Client: This site on a bacterial transcriptional regulator of the HxlR family is largely greasy and helical, with polar side chains mixed in. How does a small binder cover the one kind of surface while satisfying the other?

The target sequence is: MYERKIPINPDCGIEITMNVIGGKWKPWLINRIREGNHRPMDLQRAIPIATKRVLTQQLNELENMGVVYKIVYPVIPAKVEYFLTNLGESLLPIIDLMDEWGNNHRNLFE

The starting minibinder, 68 residues long, is: DNGDGGGGDDENKREIMRLTIFLLRNLAAWARSQAEQAAKDGDPKMAAFYREFGEFLEENADKMAAQQ

Predicted starting complex, target first:
Amino acid sequence: MYERKIPINPDCGIEITMNVIGGKWKPWLINRIREGNHRPMDLQRAIPIATKRVLTQQLNELENMGVVYKIVYPVIPAKVEYFLTNLGESLLPIIDLMDEWGNNHRNLFE
Amino acid sequence: DNGDGGGGDDENKREIMRLTIFLLRNLAAWARSQAEQAAKDGDPKMAAFYREFGEFLEENADKMAAQQ
């Protein structure tokens, strides 16, 4: 019983893309989830230079944008896993292209 | 709607492809807007950077669309 804060809007395509690309750890989180890291602990281990607090905040933003979803398992202690939506899957080729573009233009950012 | 055992996976892949193309074209439009703003700001290096970026994104969107 939870409610999304940010509704999905047809004009949101560029806003979602820019938020993901501009987020400090969002592209890394999306890639790590693709690679099979679904639990917050696994994601933290895969991105050790980021704090747990920041990663949790970024994951919440991705969920609110409809890029990821989480499954909360009814077990003790509580278990949470994150997965990509179809929208999240669609961002992977874009992230890969951004990485390619950036690597080819590194000299502009010294 | 008929007897295709792989239909669900193929539809999912097509939806993801359509979303990717949509987002690439939106990002390309954003890049062109940034190029216009950089030109207004008197920064021709950044204007060219964003124009090239927008062209790169549109070319990749076109390639993906042609594969459908």

Consultant: It starts with two helices. The first runs from the target's N86 and S90 across I94 to I14 and M18, and the second lays aromatic rings around the target's W101. All the structures and binding effects here come from computation, not measurement. Each mutant is built on the best design so far and compared with it.

Client: What does L19→Y/F56→N do to the binder?

Consultant: It is expected to hurt badly. Binder L19 rests against target N86, and F56 covers target L97, E100 and W101, but the mutant has no reliable placement. Losing that ring may expose a greasy patch, though the bulkier tyrosine could also be responsible.

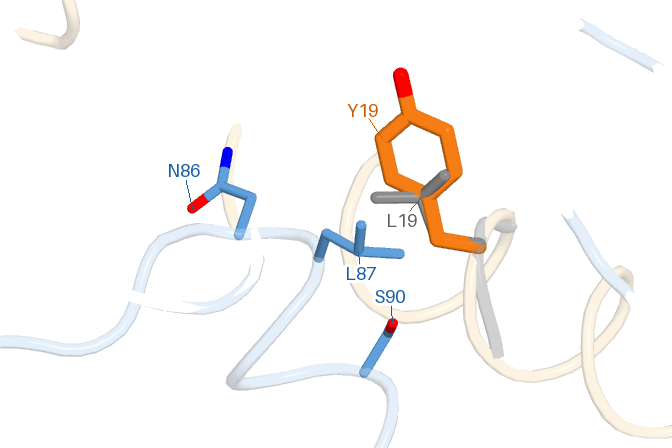
L19→Y is overlaid on the earlier design's pose near N86, L87 and S90, with the old side chain gray, the new one orange and target residues blue. Each close-up shows one of several predicted models, with close polar atoms joined by dashes; the text counts only contacts that most of the models share.

Client: And L19→M/L23→Y?

Consultant: Little change is expected. In the first helix, M19 reaches target L87 and S90 as well as N86, while Y23 keeps target G13 and I94 and trades L91 for L87. Binder E15 loses its hydrogen bond to target N86, so gains and losses may cancel. The starting design stays.

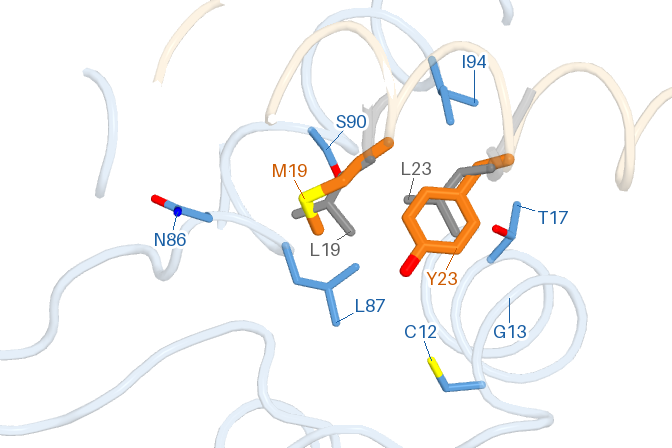
L19→M/L23→Y is shown with target G13, N86, L87, S90 and I94.

Client: What about L19→Q/F53→V?

Consultant: This pair is expected to hurt severely. Binder F53 normally sits against target M98 and W101, and the mutant's position becomes uncertain. Valine may be too short to fill that space, but the polar glutamine near target N86 cannot be cleared of blame.

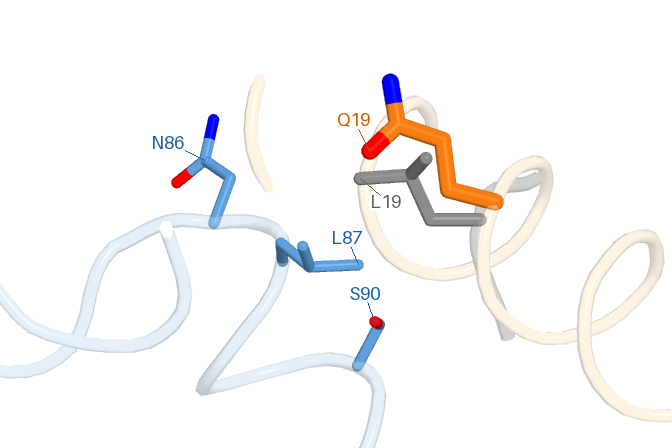
L19→Q is overlaid on the earlier design's pose beside target N86, L87 and S90.

Client: How does I16→S/F53→I fare?

Consultant: It is also expected to hurt a great deal, and no dependable binding arrangement emerges. Binder I16 lies across target N86, E89 and S90. Both replacements remove hydrophobic bulk, one from each helix, and either could account for the loss.

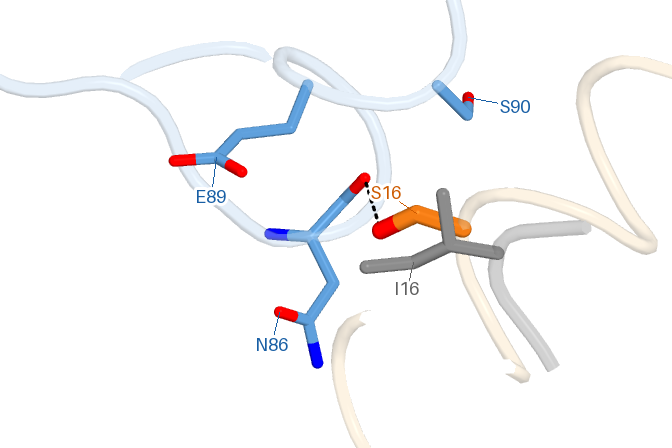
I16→S is shown with target N86, E89 and S90.

Client: Suppose it is I16→L/L19→R.

Consultant: Expect that to hurt heavily, again without a trustworthy model of the complex. Both original side chains touch target N86. Leucine branches differently from isoleucine, and arginine brings length and charge, so either might disturb the fit there.

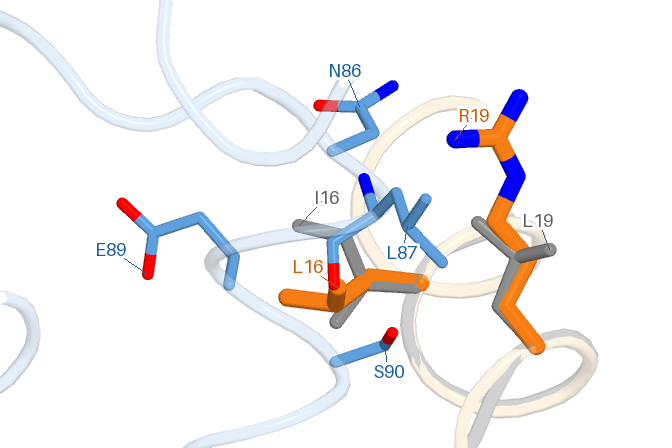
I16→L/L19→R is overlaid on the earlier design's pose near target N86, L87, E89 and S90.

Client: What happens with L19→I/F49→Y?

Consultant: This is expected to help, and it becomes the best design so far. Binder Y49 keeps the old ring's contacts with target W101, L108 and F109 and adds a hydrogen bond to W101. I19 shifts from target N86 to I8 and S90, although binder E15 loses its bond to N86. A hydroxyl that finds a partner without sacrificing ring contact is attractive chemistry, but the pair shares the credit.

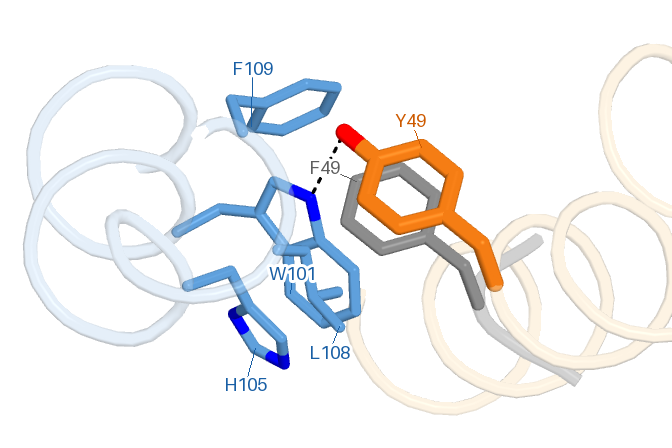
F49→Y is shown with target W101, H105, L108 and F109.

Client: From there, what about I16→Y?

Consultant: It is expected to hurt sharply. The tyrosine forms a hydrogen bond with target N86 but gives up isoleucine's contacts with E89 and S90, and binder N12 loses its own bond to N86. The ring probably fits poorly where a compact side chain lay flat.

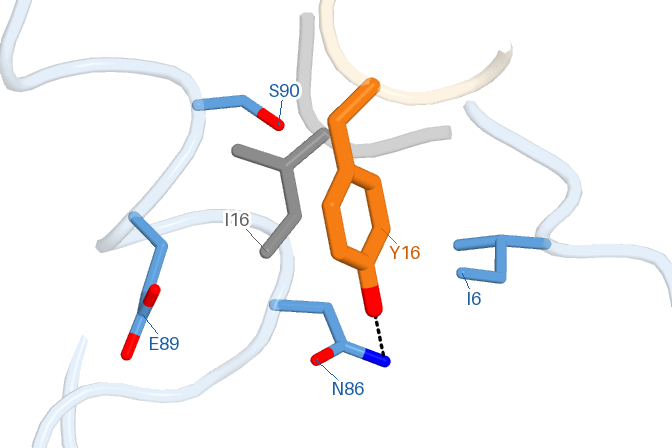
I16→Y is shown with target I6, N86, E89 and S90.

Client: And the binder's I21→V?

Consultant: No real difference is expected. Neither side chain holds a contact with the target from this spot on the first helix, which probably explains the indifference. Isoleucine stays.

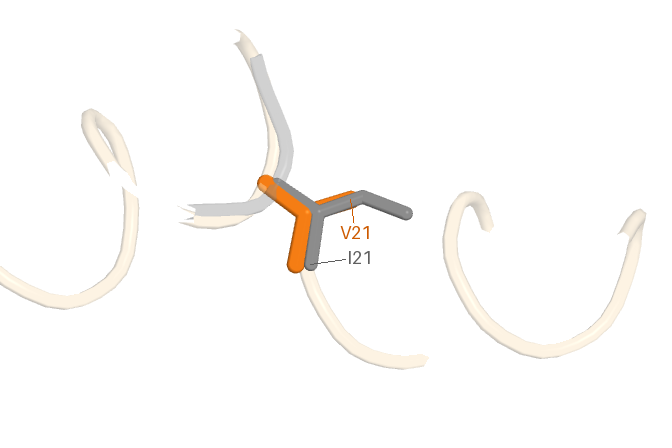
Binder I21→V is shown, with no target residue close enough to draw.

Client: What does W30→I do?

Consultant: On its own, it is expected to hurt greatly. Binder W30 leans on target M18, and with isoleucine the binder cannot be placed with confidence. The broad indole presumably supplies coverage that a small branched side chain cannot.

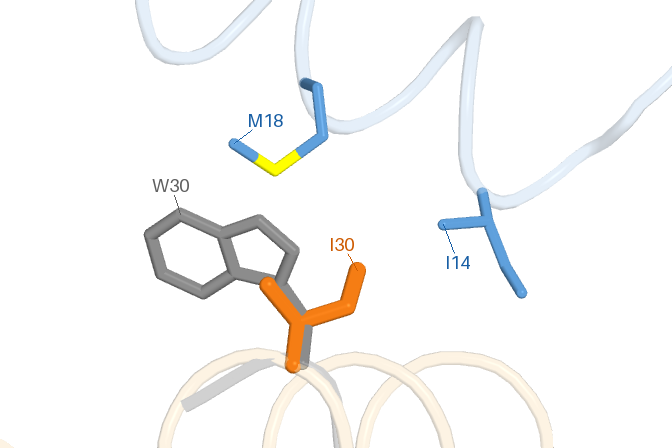
W30→I is shown with target I14 and M18.

Client: How about M64→L?

Consultant: Predicted binding stays about level. Neither methionine nor leucine makes lasting contact with the target from this end of the second helix, so M64 remains.

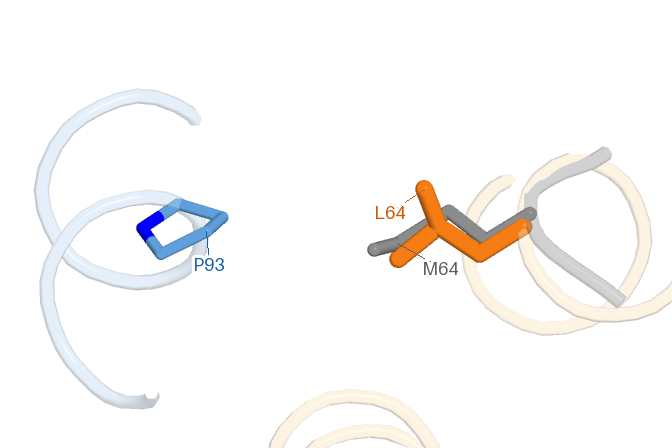
M64→L is shown near target P93.

Client: What comes of E11→A/N12→R?

Consultant: It is expected neither to help nor to hurt, and is not kept. Binder position 11 stays clear of the target. R12 preserves asparagine's hydrogen bond to target N86 and adds a salt bridge with E89. Such a pairing may gain little if water competes for both charges.

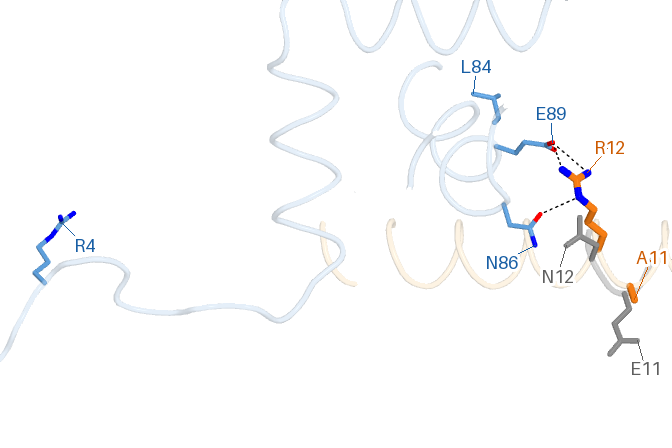
E11→A/N12→R is shown with target R4, L84, N86 and E89.

Client: And L24→N?

Consultant: That is expected to hurt badly. Binder L24 nestles against target I94 and L97, and the mutant finds no convincing position. An amide between those hydrocarbons would probably shed water without gaining a hydrogen-bond partner.

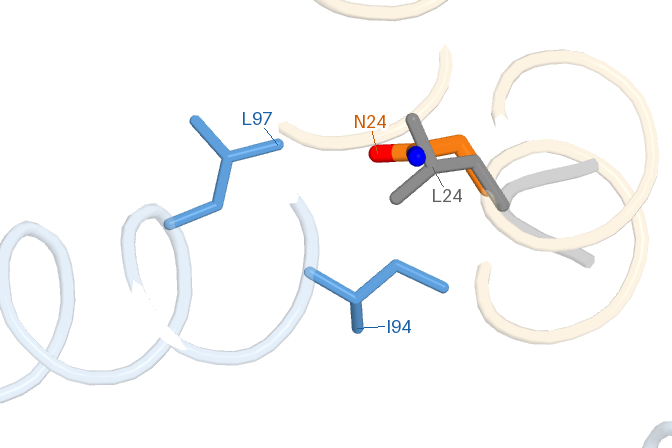
L24→N is overlaid on the earlier design's pose beside target I94 and L97.

Client: What about E15→Y/F56→L?

Consultant: The pair is expected to hurt severely, leaving the binding arrangement unresolved. Binder E15 only grazes target I6, whereas F56 spans target L97, E100 and W101. Both mutants lacking that ring fare poorly, which suggests it matters, but each carries another replacement.

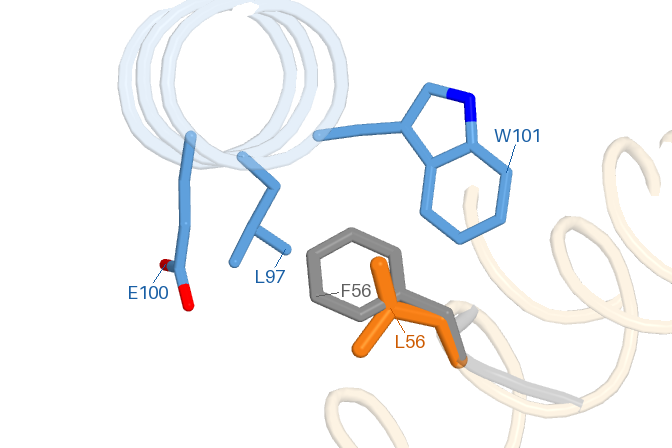
F56→L is overlaid on the earlier design's pose near target L97, E100 and W101.

Client: How does A48→K/Y49→F come out?

Consultant: It is expected to hurt. Binder position 48 has no steady contact either way, while F49 loses the hydrogen bond to target W101 and the contact with F109. That points toward the tyrosine hydroxyl being useful, although an effect of the lysine is not excluded.

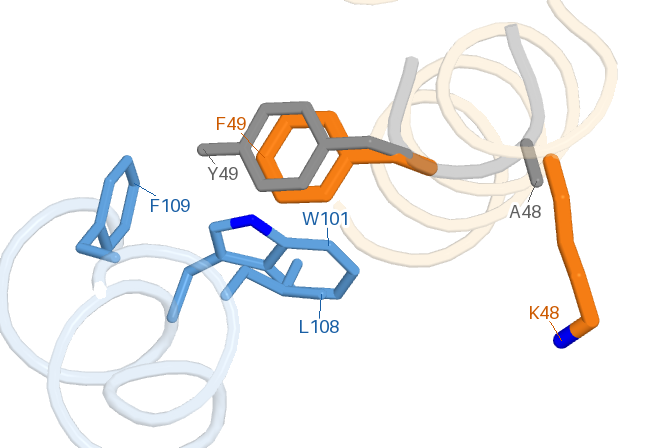
A48→K/Y49→F is shown with target W101, L108 and F109.

Client: What does M64→Y do?

Consultant: This replacement is expected to help, and is carried forward. Tyrosine reaches target P93, which neither methionine nor leucine holds. Aromatic faces sit well against proline rings, so the gain plausibly comes from extending the interface, even though binder L27 loses touch with target M98.

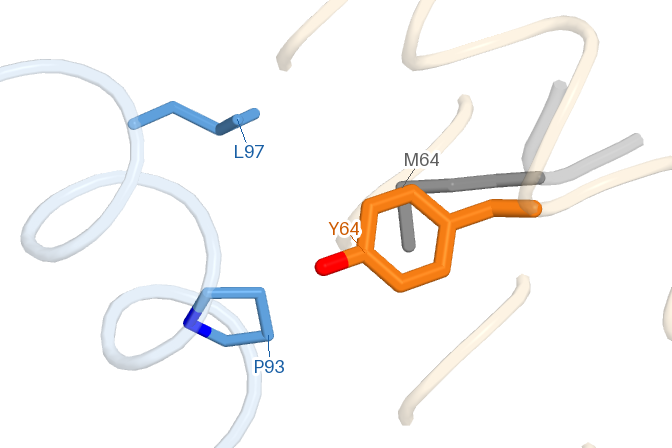
M64→Y is shown with target P93 and L97.

Client: And N12→R by itself?

Consultant: The expected effect is negligible. Arginine again keeps the hydrogen bond to target N86 and pairs with E89, but the extra contact brings no clear predicted benefit. The best design so far retains N12.

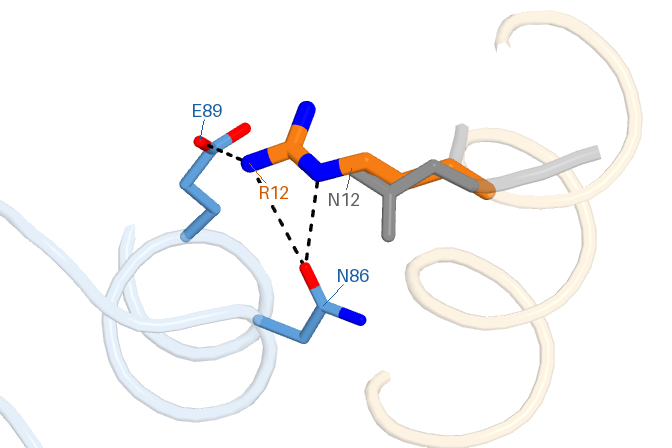
N12→R is shown with target N86 and E89.

Client: What about N12→R/I19→T?

Consultant: Together they are expected to help, and both are kept. R12 behaves as before. T19 stays against target S90 but lets go of I6 and I8, while the backbone of binder I16 gains a hydrogen bond to S90. Since arginine alone changes little, threonine appears to make the difference, at least alongside R12. Its smaller, polar side chain may let the helix settle against the serine.

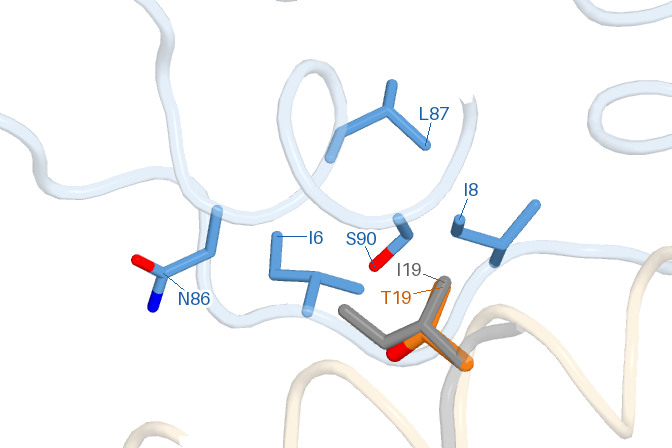
I19→T is shown with target I6, I8, N86, L87 and S90.

Client: How does I16→T fare?

Consultant: It is expected to hurt. Threonine keeps the backbone hydrogen bond to target S90 and the contacts with E89 and S90, but no longer touches N86. Binder F22 also leaves target P10. Isoleucine's extra hydrocarbon reach seems useful even among polar neighbours.

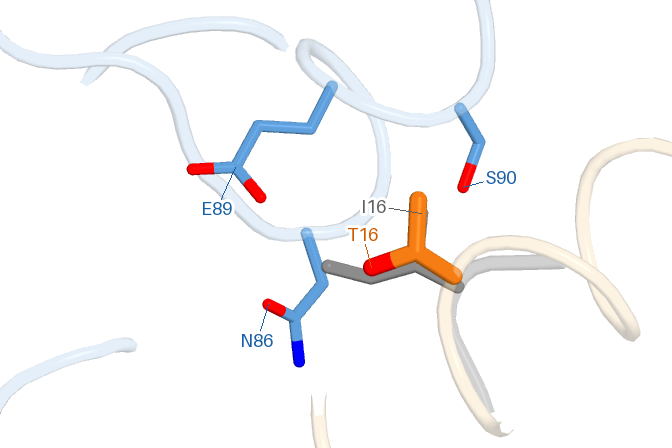
I16→T is shown with target N86, E89 and S90.

Client: And L27→W/F53→L?

Consultant: Expect this pair to hurt. Binder W27 keeps leucine's contacts with target I14, M18 and M98 and spreads to T17, I21 and I94, while L53 keeps target W101 but loses M98. The tryptophan may crowd the interface, or the missing phenyl ring may cost more than it adds.

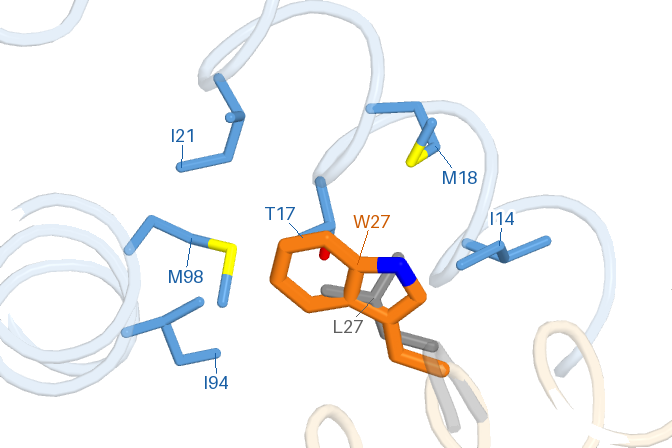
L27→W is shown with target I14, T17, M18, I21, I94 and M98.

Client: Which design is best overall?

Consultant: The one carrying N12→R/I19→T/F49→Y/M64→Y. It is predicted to bind far better than the start, with a confidently modelled interface.

Its sequence is: DNGDGGGGDDERKREIMRTTIFLLRNLAAWARSQAEQAAKDGDPKMAAYYREFGEFLEENADKYAAQQ

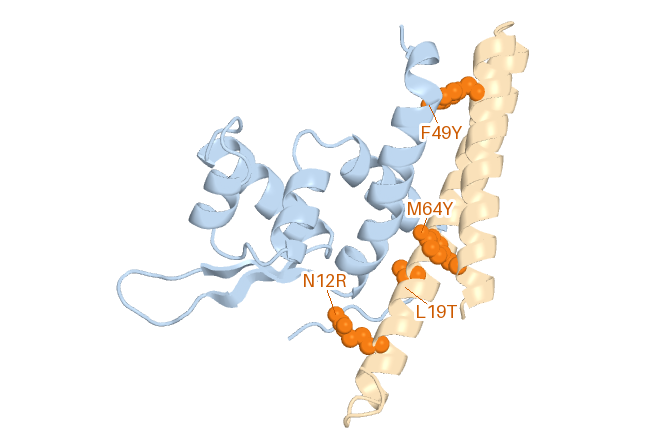
The final complex is shown with the target pale blue, the binder pale orange and the side chains that differ from the start as orange spheres.

Client: So what does this target want from a binder?

Consultant: The predictions favor a hydrophobic centre, with binder L23, L24 and L27 covering target I94, L97 and M98, and W30 over target I14 and M18. Around target W101 they favor the rings of binder Y49, F53 and F56, with Y49 supplying a hydrogen bond, although that evidence comes from paired replacements. Binder Y64 extends the coverage to target P93.

Near target N86 and S90, they favor isoleucine at binder position 16 and a compact threonine at 19, with T20 bonding to the S90 backbone. Binder R12 can pair with target E89 but offers little alone. They argue against a polar side chain at binder position 24, smaller ones in place of the rings at 30, 53 and 56, and either a bulky ring or a small polar residue at 16.